Student: What are we starting from?

Target, an HMA domain-containing protein: MAIEVAQVSIENINDAEGLESVMTALKNITGVTAIELDTDRHTALVRYDATRTSIHAFTAAISMVDYVTQPFPIDAPQNPRHHD

Starting minibinder, 93 residues: SPLERRERLLERKLRETLEIVREAGKSATLNFATSLLQVIIRFVRKIAVSPAAARLLREIREEFLRIGRRAGMSPDLARAIQELADVIEEKAQ

Folding the sequences together gives this model.
């Protein structure tokens, strides 16, 4: 086990639902042991096992929450699948 | 249109993700490949996948195959690579 701390930006995620989504996305990453949000600085401190994960996974997860939380057209499914 | 803008944003996010995977593949420490891939799989399960998005996701999958060939293919990585393929094809219908 090699516990490290990474600081990652959450600059585009400002509302309570988005921040909860960030917490959930990061907690789901194998090897993450603790998360501390600093909403004033728009950062997250992530404590993790560096033998299992890295900042690349955290950056990707946050980017994806940013995409998921963007507004959708009124008649489109949330995060729509292309069909029809 | 709003849907076209949404699709362009998705393609941009997927291209950024592809670059993250490529940079990760240059590292001598690849213990995290499975965790990064699992993040991507969870994302794909939540979205609609256009043909363009499917193509980018298949490129991302190929990069993980390259990582496995270079750094070793753990059972967890192999399962995640197959799961991504399955989800892409399910979603790209």
């Amino acid at each position: 086990m090699a516990i490290e701390v990474a600081q990652v930006s959450i600059e585009n995620i400002n509302d309570a639902e988005g921040l909860e989504s960030v917490m959930t996305a990061l907690k789901n990453i194998t090897g993450v042991t603790a998360i501390e949000l600093d909403t004033d600085r728009h950062t997250a401190l992530v404590r993790y096992d560096a033998t299992r994960t890295s900042i690349h996974a955290f950056t990707a997860a946050i980017s994806m929450v940013d995409y998921v939380t963007q507004p959708f057209p009124i008649d489109a499914p949330q995060n729509p699948r292309h069909h029809d | 249109s709003p849907l076209e803008r949404r699709e362009r944003l998705l393609e941009r996010k997927l291209r950024e993700t592809l670059e993250i995977v490529r940079e990760a593949g240059k590292s001598a420490t690849l213990n995290f490949a499975t965790s990064l891939l699992q993040v991507i799989i969870r994302f794909v399960r939540k979205i609609a996948v256009s043909p363009a998005a499917a193509r980018l996701l298949r490129e991302i999958r190929e990069e993980f195959l390259r990582i496995g060939r270079r750094a070793g293919m753990s059972p967890d990585l192999a399962r995640a690579i197959q799961e991504l393929a399955d989800v892409i094809e399910e979603k790209a219908q």

Tutor: Two binder helices lie against the target. On helix 1, R6, L9 and L10 gather around target Y67, and K13 forms a salt bridge with target D66. On helix 2, V39, I40 and F43 cover a nonpolar patch including target A60, A61 and M64. All structures and outcomes here are computed estimates, which only experiments could confirm.

Student: What does A24N/I40M do to the binder?

Tutor: It ranks far worse, with no reliable pose. A24 originally sits against target H56, and I40 against target M64. Either replacement might disturb a close fit.

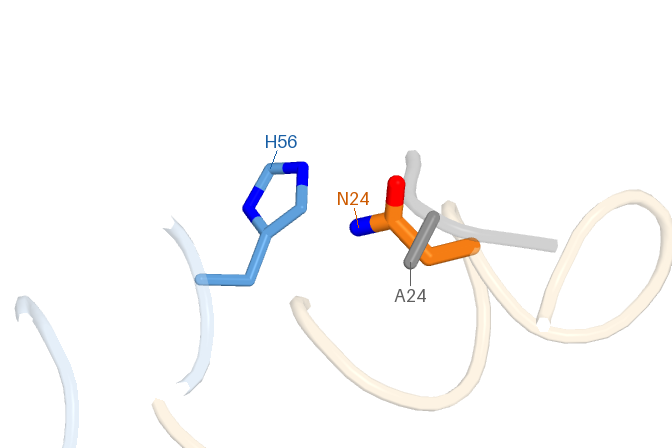
A24N beside target H56, with the old side chain gray, the new one orange and target residues blue. In every panel, a dashed line is a polar contact in that particular model; only those that persist from model to model count as bonds in the text.

Student: And R6E/I47L?

Tutor: Far worse too, and its placement is uncertain. The mutations reverse the charge of R6, which hydrogen-bonds to target Y67 and Q70, and reshape loop residue I47, which also touches Y67. Their effects can't be separated here.

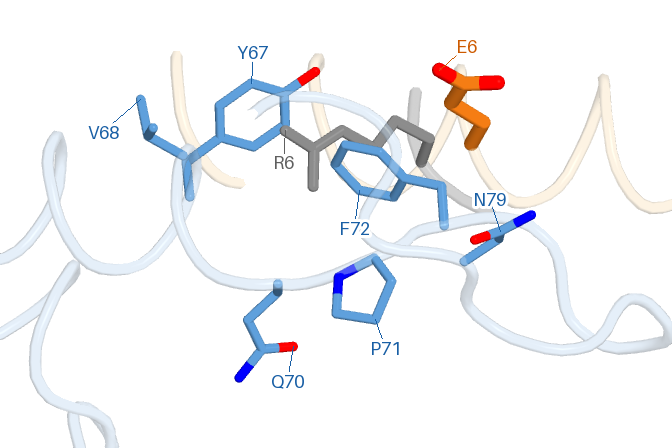
R6E near target Y67, Q70 and F72.

Student: What about I47K/S50N?

Tutor: That pair ranks far worse and finds no dependable pose. Lysine puts a charge where isoleucine meets target Y67. S50 has no steady target contact, but could influence the loop's shape.

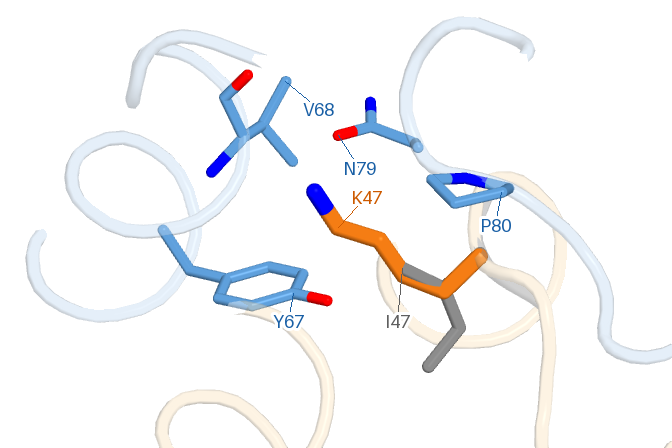
I47K overlaid on the earlier pose, near target Y67 and V68.

Student: How does A48F/S50G fare?

Tutor: Far worse, without a trustworthy pose. Neither original loop residue consistently touches the target, so contacts don't explain it. Added bulk or flexibility might unsettle the loop.

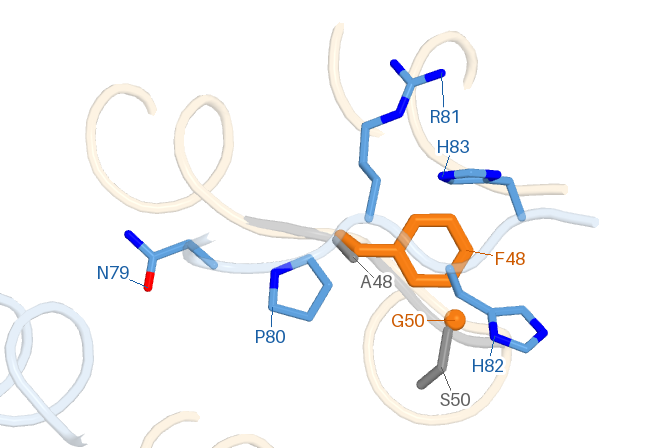
A48F/S50G overlaid on the earlier pose, near target N79 through H83.

Student: And L3A/N31A?

Tutor: It ranks worse. Position 3 stays off the interface, while N31, which grazes target T51 and R52, becomes an alanine resting on R52. No clear lost contact accounts for the drop.

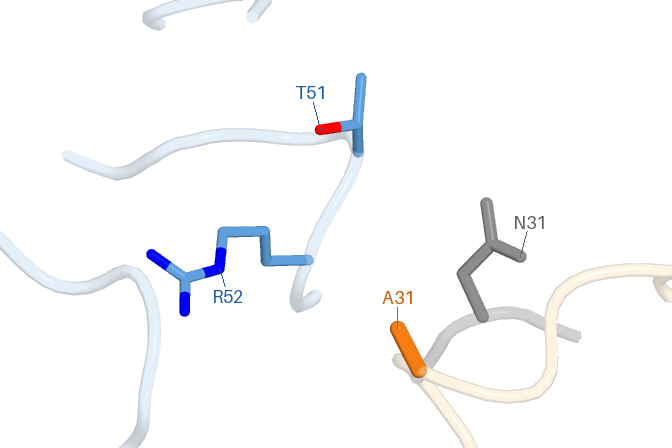
N31A near target T51 and R52, with the old binder overlaid on the new pose.

Student: What happens with I40F/S50A?

Tutor: The design ranks far worse and has no convincing placement. Phenylalanine may crowd target M64, where I40 packs, but S50 changes too. The starting sequence remains the best design so far.

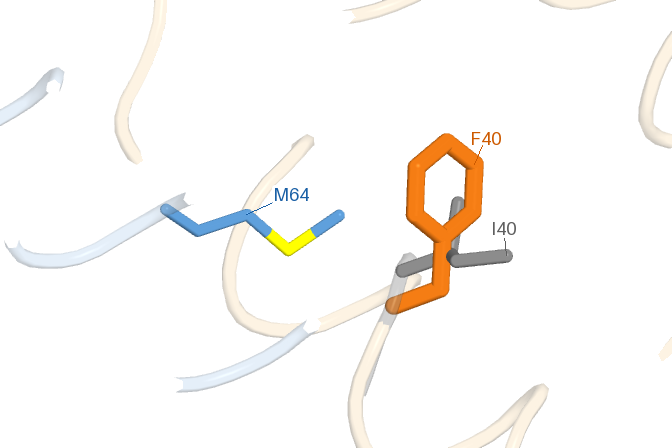
I40F overlaid on the earlier pose, beside target M64.

Student: What about L9Y/E23D?

Tutor: This ranks better and becomes the best design so far. Y9 keeps leucine's packing against target Y67, reaches Q70 and hydrogen-bonds to D66; tyrosine suits such a mixed surface, offering both a ring and a hydroxyl. The shorter D23 hydrogen-bonds to target H56, where E23 has no steady contact. Either or both could contribute.

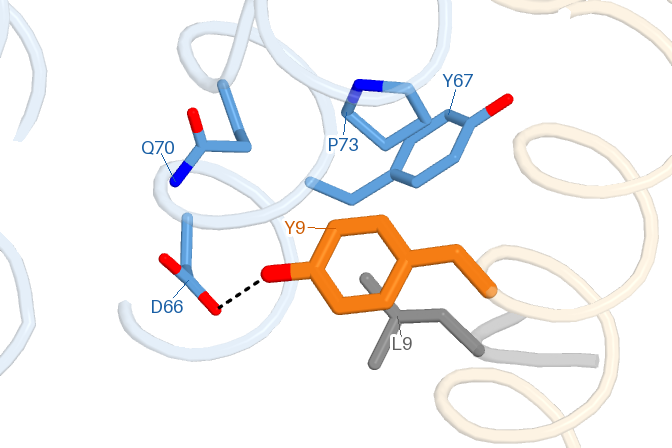
L9Y among target D66, Y67 and Q70.

Student: And adding F32Q/F43Y?

Tutor: It ranks better again, so all four mutations carry forward. Q32 keeps phenylalanine's contacts with target T53 and S54, loses H56 and hydrogen-bonds to the backbone of A50. An amide plausibly suits this polar loop. Y43 stays on target M64 but trades Y67 and V68 for V65. The gain belongs to the pair, and comes despite losses elsewhere, including a hydrogen bond from binder R6 to target Y67.

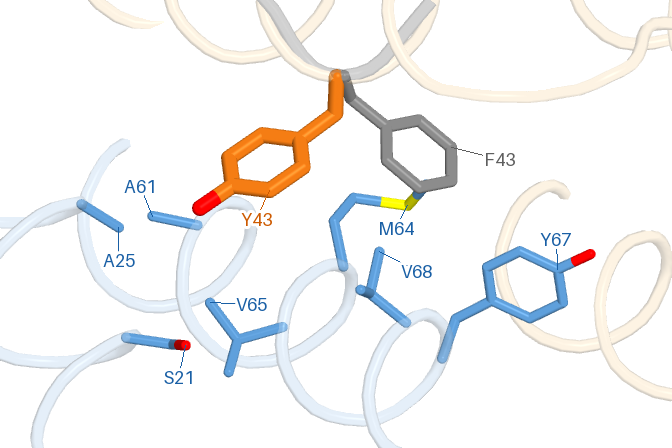
F43Y near target M64, V65, Y67 and V68.

Student: From there, what does N31E/L65E do?

Tutor: It ranks about the same, so neither is kept. N31 now hydrogen-bonds to the backbone of target T51 and leans on R52, whereas E31 only brushes them, forming no salt bridge. Binder position 65, on helix 3, stays off the interface.

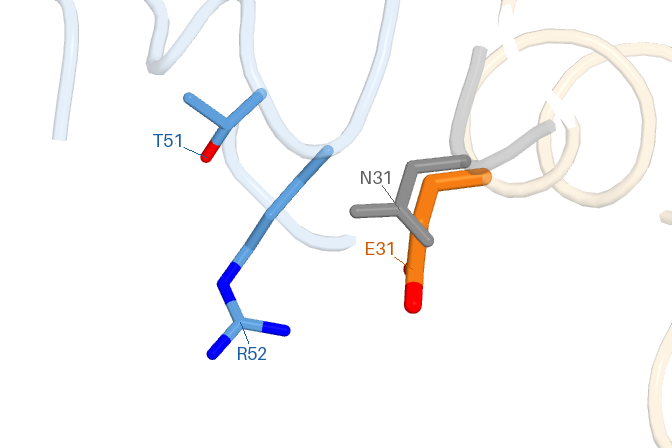
N31E beside target T51 and R52.

Student: And L10Y/I47V?

Tutor: The ranking hardly moves, and the pair isn't adopted. Both positions still pack against target Y67, though the pose shifts, perhaps accommodating their altered sizes.

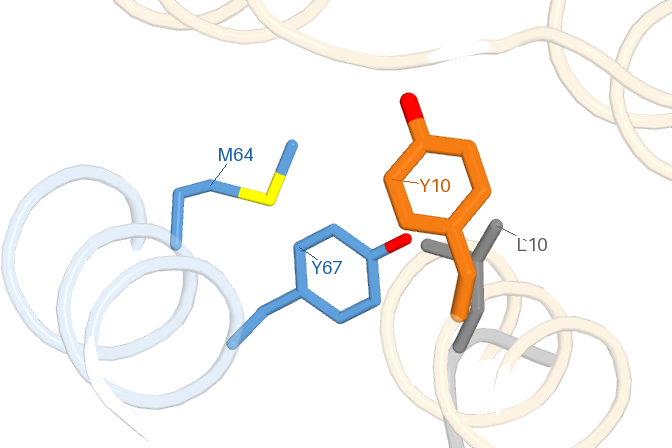
L10Y near target M64 and Y67.

Student: How about E16D/D23S?

Tutor: Level with the best design so far, which stays. Shortening E16 loses its hydrogen bond to target S63, and S23 loses aspartate's bond to target H56. Both bonds appear dispensable, hinting that Y9 matters more in the L9Y/E23D gain.

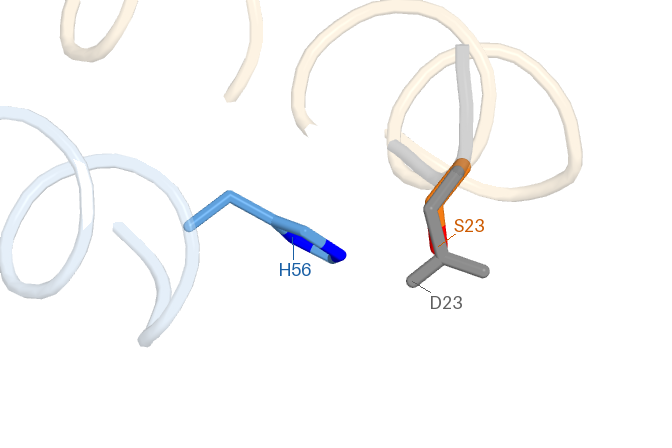
D23S beside target H56.

Student: What comes of R5Q/I20T?

Tutor: No real change, so nothing carries forward. Q5 just reaches target F72. The smaller T20 retains target H56 but loses T59 and A60, and binder R6 loses its bond to the backbone of target Y67. These contacts apparently have some slack.

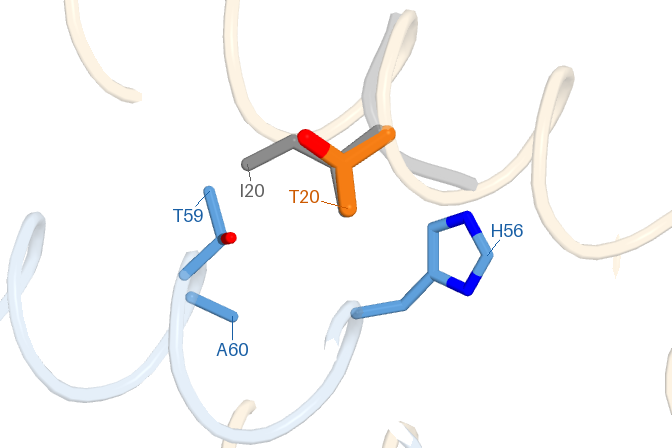
I20T near target H56, T59 and A60.

Student: And P2M/L10Y?

Tutor: It ranks far worse, with no credible pose. P2 only skims target P73, while L10 rests on target Y67. Since L10Y is tolerated alongside I47V, suspicion falls on replacing the proline at the start of helix 1, or on this combination.

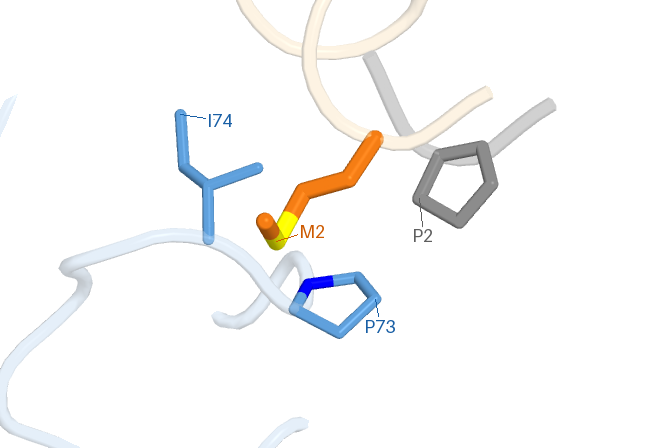
P2M overlaid on the earlier pose, near target P73 and I74.

Student: What about Y9R/Y43F?

Tutor: It ranks about equally and isn't kept. R9 gives up tyrosine's contacts with target Q70, but forms a salt bridge with D66 and hydrogen-bonds to the backbone of D66 and Y67. F43 returns to target Y67 and V68, and binder I40 regains target M64. A long hydrogen-bond donor seems to suit position 9, though the two mutations could offset each other.

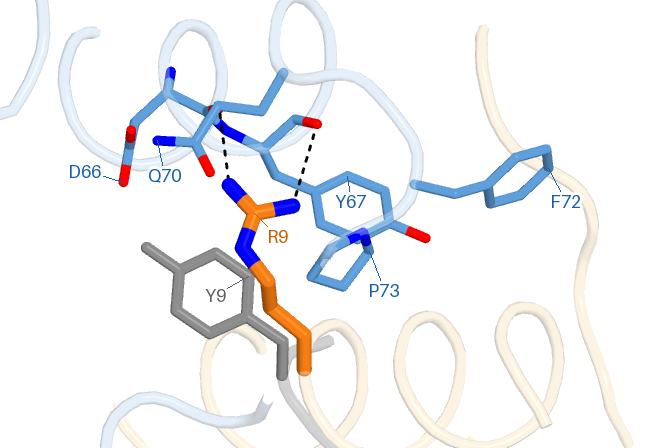
Y9R near target D66, Y67 and Q70.

Student: How does R6E/D23H do?

Tutor: Far worse, with its position unresolved. It replaces R6, which contacts target Y67 and F72, and D23, which bonds to target H56. Serine's tolerance at 23 suggests that losing that bond isn't enough, though histidine's bulk could interfere.

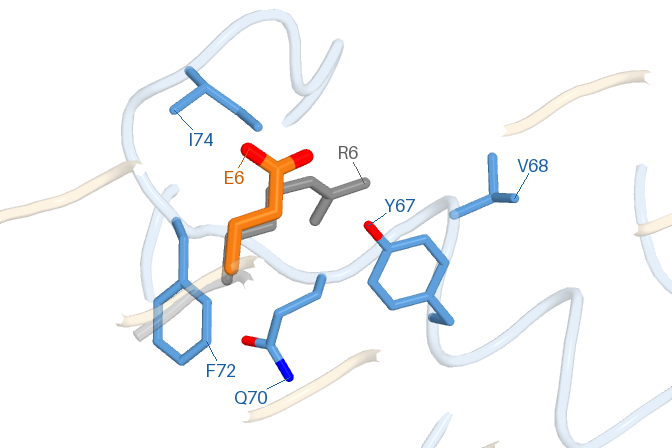
R6E overlaid on the earlier pose, near target Y67, Q70 and F72.

Student: And R6E/R42I?

Tutor: That ranks about the same and isn't retained. E6 still packs on target Y67 and F72, hydrogen-bonds to Y67 and gains a salt bridge with target R81. I42 loses arginine's faint contact with target A25 and N28. So R6E doesn't always wreck the pose; its effect seems to depend on the accompanying mutations.

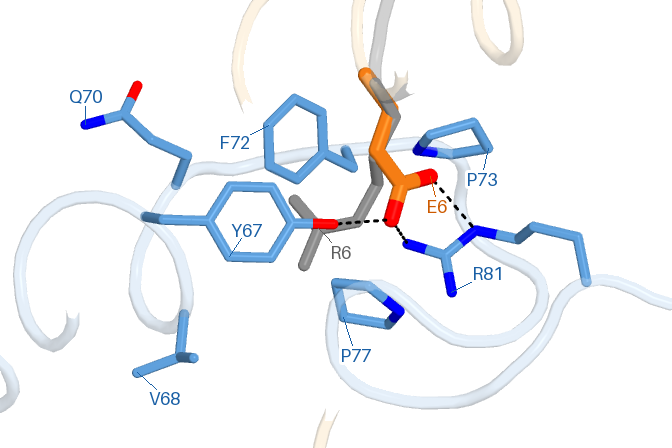
R6E among target Y67, F72 and R81.

Student: Which design comes out on top?

Tutor: The one carrying L9Y/E23D/F32Q/F43Y. It ranks far better than the start, with a confidently predicted interface.

Final sequence: SPLERRERYLERKLRETLEIVRDAGKSATLNQATSLLQVIIRYVRKIAVSPAAARLLREIREEFLRIGRRAGMSPDLARAIQELADVIEEKAQ

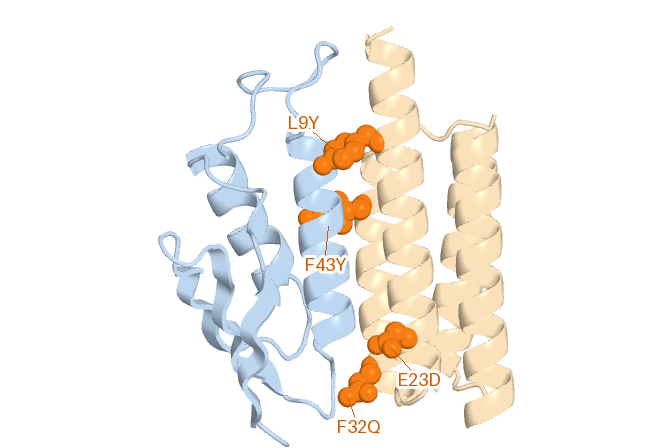
The final complex, target pale blue and binder pale orange, with side chains that differ from the start as orange spheres.

Student: So what does this target want from a binder?

Tutor: The predictions favor surrounding target Y67 with binder positions 6, 9, 10, 13 and 47: nonpolar packing at 10 and 47, tyrosine or arginine at 9, and K13 pairing with target D66. V39 and an aromatic residue at 43 cover the nonpolar patch around target A60 and M64, while I20, A24 and L36 meet target H56. Polar N31, Q32 and S35 supply hydrogen bonds to the target's A50–T53 loop.

Binder positions 16, 20 and 23 tolerate the smaller residues tried. The predictions argue for caution about replacing P2, I40 or S50, enlarging A24 or A48, putting a charge at 47, or reversing the charge at 6. Each of those warnings comes from paired mutations, so the individual causes remain uncertain.